The target is a nucleotidyl transferase AbiEii/AbiGii toxin family protein from Segatella: MLLPDIPSVNIQAYSLETVVAEKFHTMIDRDVLNSRMKDFFDCYQLLTKRDLSDDTLYDAIKATFDNRGLTYNPELQLFTESFATDAARIVRWKAFLKKIQWKEALDFKTVMEVIKERLQPMAERYWGK

The starting binder is a nanobody (VHH): ELQLVESGGGLVQAGGSLTVSCAASGRTFSIRNLGWSRQAPGKERELVAVIRFLGSTNYADTVKGRFTISRDNAKNTLYLQMNSLKPEDTAMYYCAAGRYGGDKFDYWGQGTQVTVSG

Structure prediction before any mutation:
């Protein structure tokens, strides 16, 4: 890329909102098959440690979902209590926290409560619900 | 399900002071943006004070210097200390909270009445 003569339209800094939107899309798309505990952790960290405006976050989610062609899944389990309390998923979560040497108490149910409360209404807004 | 319950309202003479409180249910109170609004009869609801989860505060010009918003995350409680009260401060005061990390107020209490006489 020729730095001085080419506009950097392809070098858009990913906003933190776009990072959240991409991870959220993956959570919905893979649903119960998502085994990437880092995605849940990173999303939780961004939603609770950064000041992400609701409007900008929704715009990023809409753009991401539009770009990926995400369709409504009436069987989505992501936001259910059973998803958040699944024993195998919780085992993977605890192993992930140990792997990264995370020192604070952080149970998976809390992570999913935050994701659900903040992001489920935005998905519903996107689907017109 | 977040529940917000205000208390501490009452009758106070002009120039006096009063603290209103808001008890919140639920987990992770510390990551919510919180605020106080007020509504006098026949007037629009007015945002009075905000305390964001990262610590910053903001006040309406009409109360700046007289009101102080604070939170105690260990007790899941939000406070509004109101000093140098004026009859114009008479209103129903409402506690407000955002979704986790959210910047809009989606949850509201039922309110506590503050009446400033004189």
């Amino acid at each position: 890329m020729l730095l001085p003569d080419i506009p950097s339209v392809n070098i858009q800094a990913y906003s933190l909102e776009t990072v959240v939107a991409e991870k959220f899309h993956t959570m919905i798309d893979r649903d119960v098959l998502n085994s990437r505990m880092k995605d849940f952790f990173d999303c939780y960290q961004l939603l609770t440690k950064r000041d992400l405006s609701d409007d900008t976050l929704y715009d990023a989610i809409k753009a991401t979902f539009d770009n990926r062609g995400l369709t409504y899944n009436p069987e989505l389990q992501l936001f259910t209590e059973s998803f958040a309390t699944d024993a195998a998923r919780i085992v993977r979560w605890k192993a992930f926290l140990k792997k990264i040497q995370w020192k604070e108490a952080l149970d998976f149910k809390t992570v999913m409560e935050v994701i659900k409360e903040r992001l489920q209404p935005m998905a519903e807004r996107y689907w017109g619900k | 399900e977040l529940q917000l319950v205000e208390s501490g309202g009452g009758l106070v003479q002009a120039g006096g002071s009063l603290t209103v409180s808001c008890a919140a249910s639920g987990r992770t109170f510390s990551i919510r943006n919180l605020g106080w609004s007020r509504q006098a009869p026949g007037k629009e609801r007015e945002l009075v004070a905000v305390i964001r989860f990262l610590g910053s505060t903001n006040y309406a010009d009409t109360v700046k210097g007289r009101f102080t918003i604070s939170r105690d995350n260990a007790k899941n409680t939000l406070y509004l200390q109101m000093n140098s009260l004026k009859p114009e401060d008479t209103a129903m005061y409402y506690c407000a909270a955002g979704r986790y990390g959210g910047d809009k107020f989606d949850y509201w209490g039922q309110g506590t009445q503050v009446t400033v006489s004189g």

The site spans two largely helical stretches of the target. One includes T48 and D51, in a loop, followed by the acidic D54 and D55. The other includes T110, E113, V114, E117 and R118. Numbering is sequential along each chain and follows no antibody scheme. Every structure and binding outcome here is a computed prediction, with no affinity measurement behind it. Each candidate is made from, and compared with, the best design so far.

What does F53Y/G101Y do to the starting binder? It is predicted to weaken binding sharply and is set aside. In CDR2, F53 rests against target T48, while the backbone of G101 in CDR3 hydrogen-bonds to target R118. The candidate has no reliable pose. A ring in place of glycine may crowd the interface, but the two effects cannot be separated.

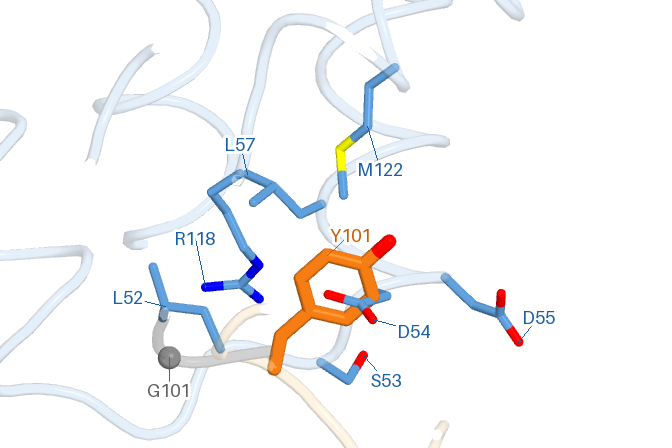
G101Y is laid onto the earlier pose near target L52, D54 and R118, with the old residue gray, the new one orange and the target blue. Throughout, dashed lines are the polar contacts of just the one model drawn; the text goes by what most predictions agree on, which may be fewer bonds.

How does R27H/R99K fare? The pair is predicted to strengthen binding, and both replacements are carried forward. In CDR1, R27 forms salt bridges with target D107 and E113 and a hydrogen bond to T110, whereas histidine only grazes E113. In CDR3, R99 lies against target E117 and P121, and lysine against E117 and R118. This comparison credits neither replacement alone, but shows that losing salt bridges need not hurt.

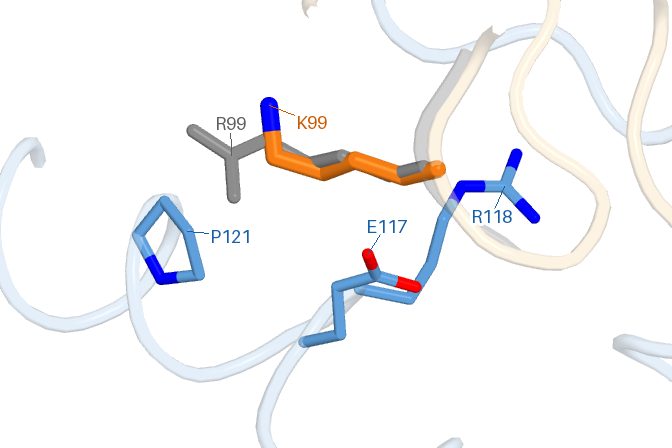
R99K is shown with target E117, R118 and P121.

What follows from R32Q in CDR1? Predicted binding weakens greatly, so arginine stays. R32 forms a salt bridge with target E117, and the glutamine candidate cannot be placed with confidence. Glutamine is shorter and neutral, which suggests that charge or reach matters here.

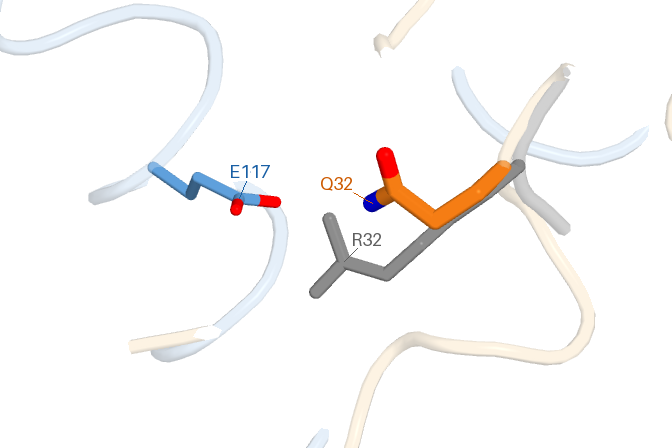
R32Q is laid onto the earlier pose beside target E117.

And R52Y in CDR2? This replacement is predicted to weaken binding severely and is dropped. R52 pairs with the carboxylate of target D51. No dependable pose emerges with tyrosine, plausibly because its uncharged ring cannot supply that attraction.

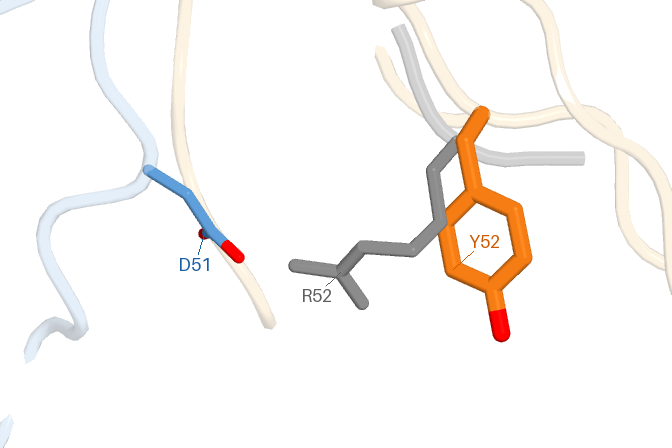
R52Y is shown with target D51.

What is the effect of Y100I in CDR3? It is predicted to weaken binding and is not kept. Both side chains pack against target V114 and E117, but the backbone hydrogen bonds to E117 and R118 vanish with isoleucine. Binder K99 also loses its contact with target R118, although H27 gains a hydrogen bond to target E113. Isoleucine branches close to the backbone and may shift the loop away from its partners.

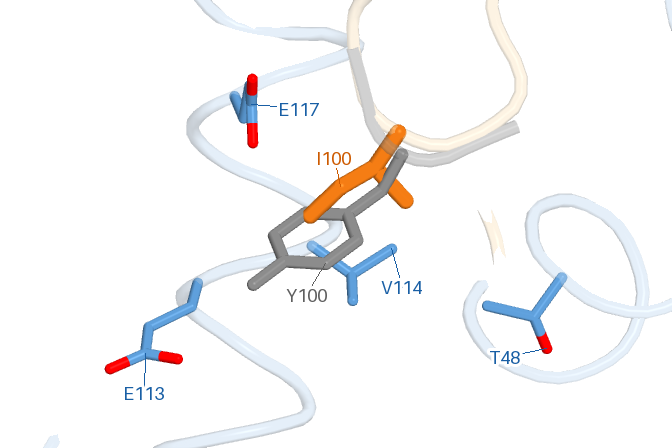
Y100I is shown among target T48, E113, V114 and E117.

How does the binder respond to Y107N? Much weaker binding is predicted, and tyrosine remains. At the end of CDR3, Y107 both leans on target E117 and hydrogen-bonds to it. The asparagine candidate lacks a trustworthy pose. Though polar, this side chain is probably too short to do both jobs.

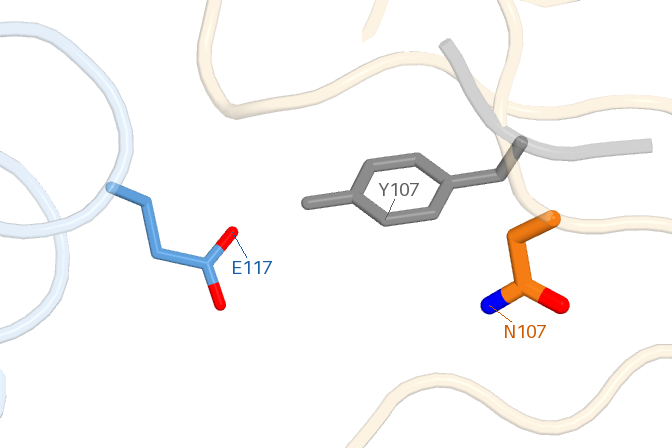
Y107N appears beside target E117.

What about K99L/G101D, both in CDR3? Together they are predicted to weaken binding greatly, and neither is retained. K99 contacts target E117 and R118, and the G101 backbone bonds to R118, but the new contacts are too uncertain to describe. Removing a positive charge and adding a negative one may suit this acidic site poorly, though either replacement could be responsible.

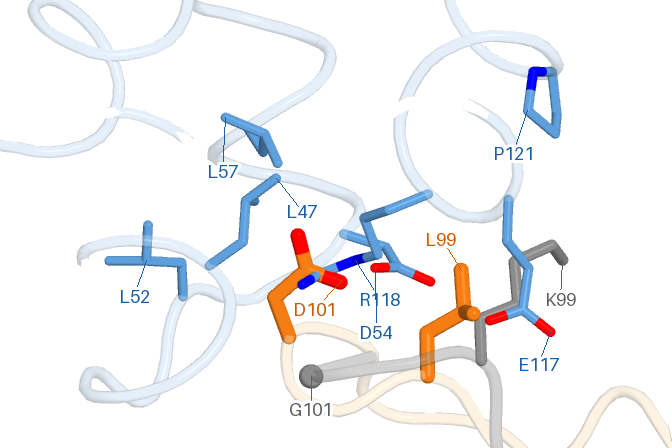
K99L/G101D is laid onto the earlier pose near target D54, E117 and R118.

What happens with K104E in CDR3? A large loss of binding is predicted, so lysine stays. K104 forms a salt bridge with target D55, and the glutamate candidate finds no convincing pose. Reversing the charge probably turns attraction into repulsion beside target D54 and D55.

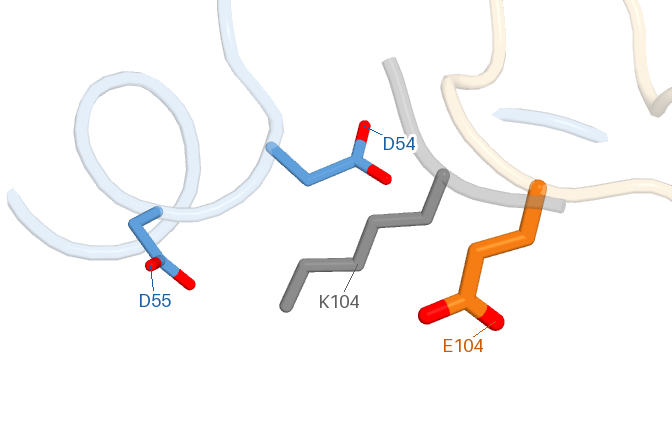
K104E is shown with target D54 and D55.

How does G102S in CDR3 compare? It is predicted to strengthen binding and joins the best design so far. Glycine only brushes target D54 and R118, whereas serine hydrogen-bonds to D54 and packs against R118. Binder K99 gives up its own contact with target R118. A small hydroxyl side chain seems to repay that loss by engaging both stretches of the site.

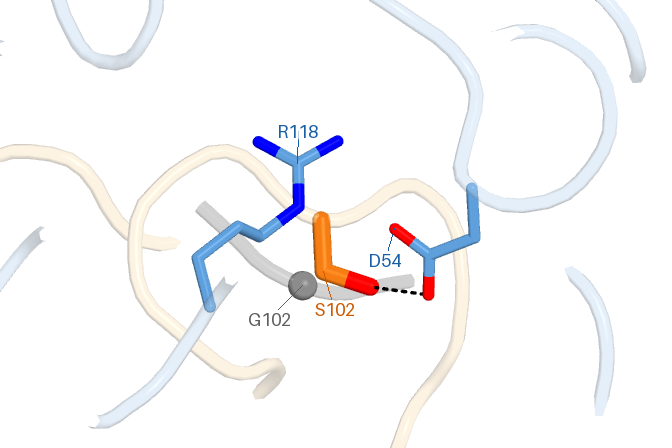
G102S appears with target D54 and R118.

What does H27R, a return to the starting residue, do? It is predicted to weaken binding sharply, and histidine is kept. Histidine's faint contact with target E113 gives way to a salt bridge with target D107 and a hydrogen bond to T110. These contacts do not explain the loss. Still, the isolated reversal suggests that histidine contributes to the earlier gain from R27H/R99K.

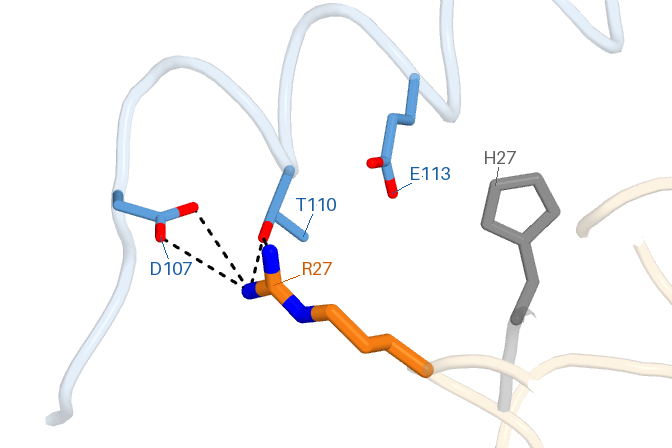
H27R is shown with target D107, T110 and E113.

What comes of G101L alone? Binding is predicted to weaken greatly, so glycine remains. Its backbone hydrogen-bonds to target R118, while the leucine candidate cannot be positioned reliably. This time the loss belongs to position 101. The loop may have no room for a large side chain there, or may need a backbone shape that glycine adopts most easily.

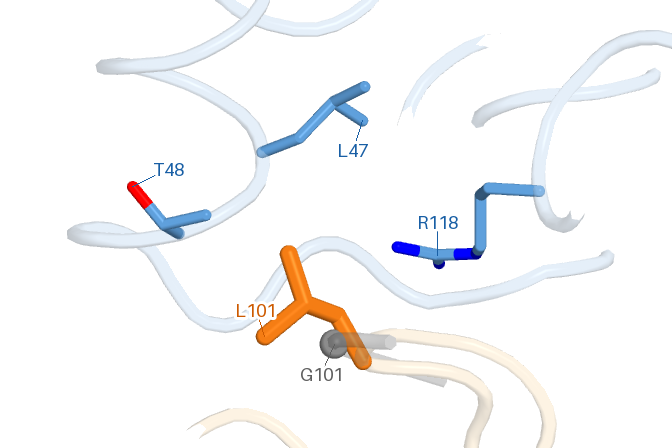
G101L is shown near target L47, T48 and R118.

Where does Y100P lead? It is predicted to strengthen binding and is carried forward. Proline keeps the packing against target V114 and E117 and the backbone hydrogen bond to R118, giving up the E113 contact and the bond to E117. Binder H27 now packs against and hydrogen-bonds to target T110, and K99 regains target R118. Proline restricts the backbone and may hold the loop in a useful shape, preserving the R118 bond that isoleucine loses.

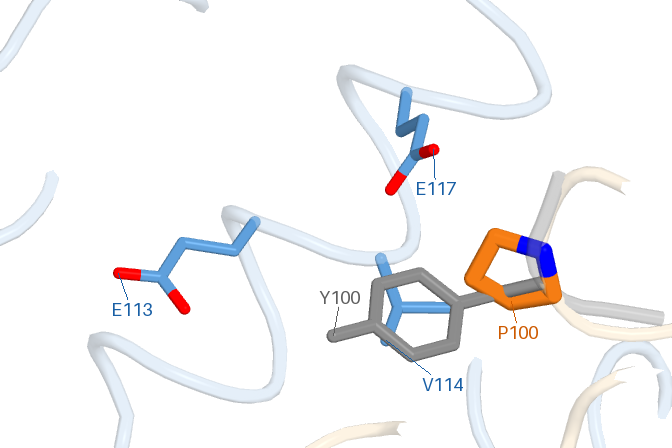
Y100P appears with target E113, V114 and E117.

With proline next door, what does G101F do? The prediction is far weaker binding, and the candidate is discarded. G101 now makes only glancing contact with target L47, L52 and R118, yet phenylalanine leaves no credible pose. A residue with little contact can still matter, here probably through its small size or backbone freedom.

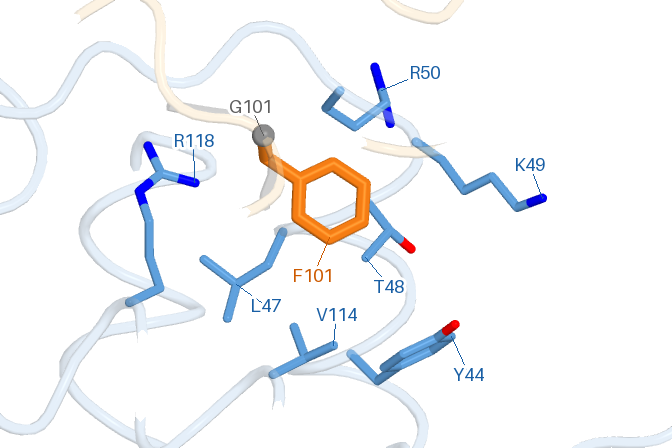
G101F is laid onto the earlier pose near target Y44, L47, T48 and R118.

How does H27R behave in the design containing P100? Again it is predicted to weaken binding severely, and histidine stays. H27 now rests on target T110 and hydrogen-bonds to T110 and E113, while the arginine candidate has no well-defined pose. The compact ring may fit this helix surface better than a long, flexible side chain.

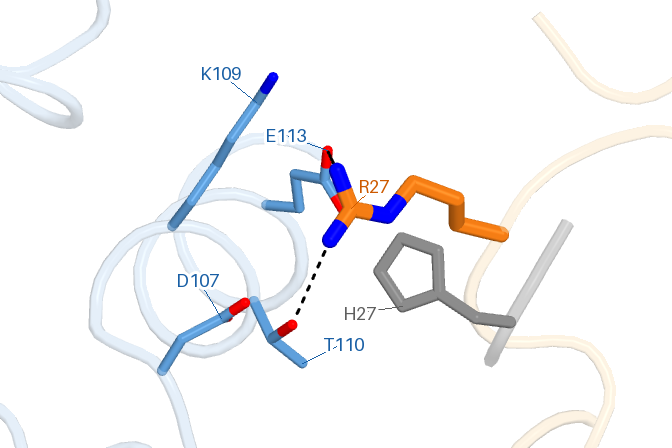
H27R is shown with target D107, K109, T110 and E113.

What is the result of I31H in CDR1? Predicted binding falls steeply, so isoleucine is retained. Both residues touch target T48, and histidine adds a hydrogen bond to target Y44. However, binder H27 loses its packing on target T110 and its hydrogen bonds to T110 and E113. The local gain appears to cost more elsewhere in the loop.

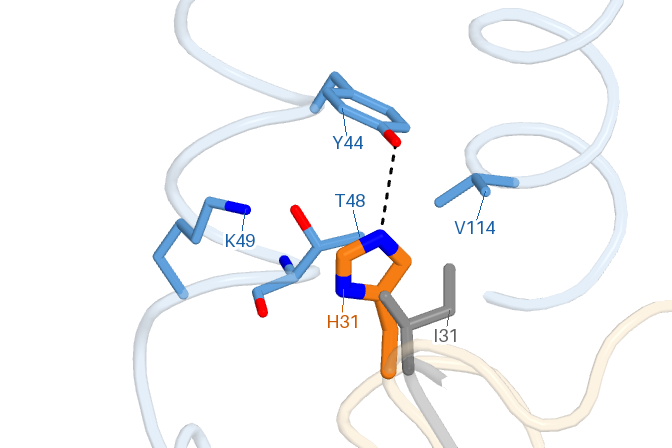
I31H appears among target Y44, T48, K49 and V114.

And D103N in CDR3? It is predicted to weaken binding and is left out. Both residues lie against target S53 and hydrogen-bond to the backbone of D54. Asparagine also removes a negative charge close to that target aspartate, which would ordinarily be expected to help, so the contacts leave this outcome unexplained.

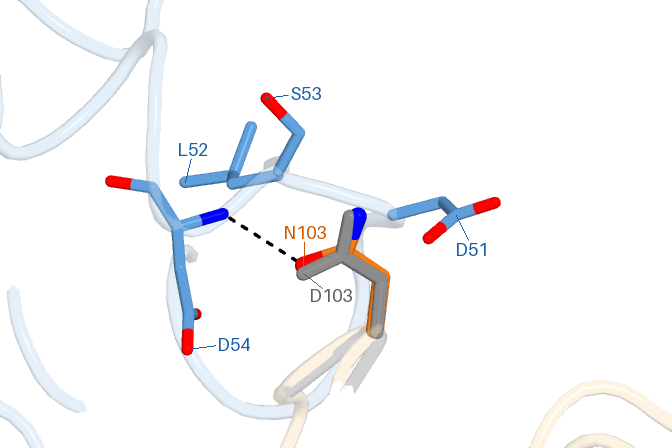
D103N is shown with target D51, L52, S53 and D54.

How does I31Q/G101W turn out? It is predicted to weaken binding greatly, and neither replacement is kept. Beforehand, I31 sits against target T48, and G101 skims target L47, L52 and R118. Afterwards the pose is uncertain. A penalty for tryptophan would fit the other results at position 101, but glutamine may also contribute.

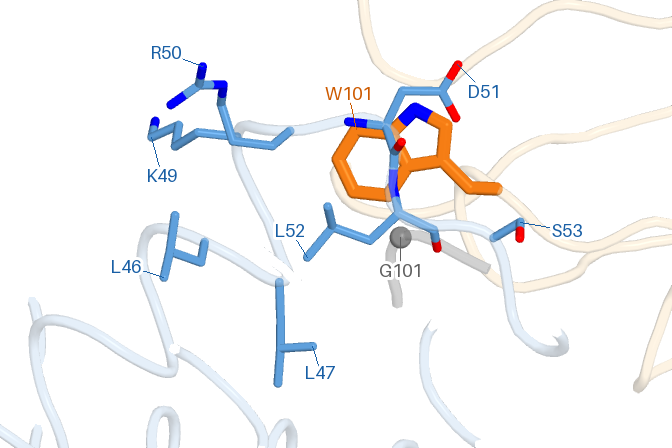
G101W is laid onto the earlier pose near target L47, R50 and L52.

The best design overall carries R27H/R99K/Y100P/G102S, has a confidently modelled interface, and is predicted to bind far more strongly than the start: ELQLVESGGGLVQAGGSLTVSCAASGHTFSIRNLGWSRQAPGKERELVAVIRFLGSTNYADTVKGRFTISRDNAKNTLYLQMNSLKPEDTAMYYCAAGKPGSDKFDYWGQGTQVTVSG

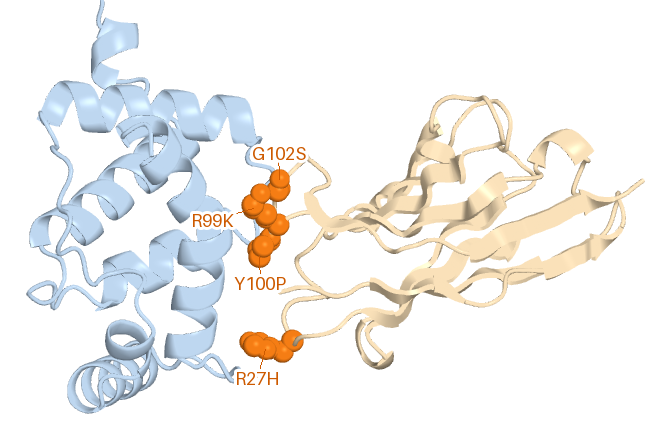
The final complex shows the target in pale blue and the binder in pale orange, with side chains that differ from the start as orange spheres.

Against this target, the predictions favor positive side chains at specific acidic spots: binder R32 at target E117, R52 at target D51, and K104 at target D55. Binder Y107 adds a ring and a hydroxyl at target E117. Binder I31 and F53 supply hydrophobic packing on target T48, although F53 is never varied alone. At binder position 27, facing target T110 and E113, histidine is preferred to arginine.

In the middle of CDR3, the favored residues are compact: proline at 100 against target V114 and E117, glycine at 101, and serine at 102 reaching target D54 and R118. They are flanked by K99, whose separate contribution is unknown, and D103, which is preferred to asparagine despite the neighboring negative charge. The predictions argue against bulk at binder position 101, against removing or reversing the charges at 32, 52 and 104, and against gaining a hydrogen bond at the expense of a loop's other contacts.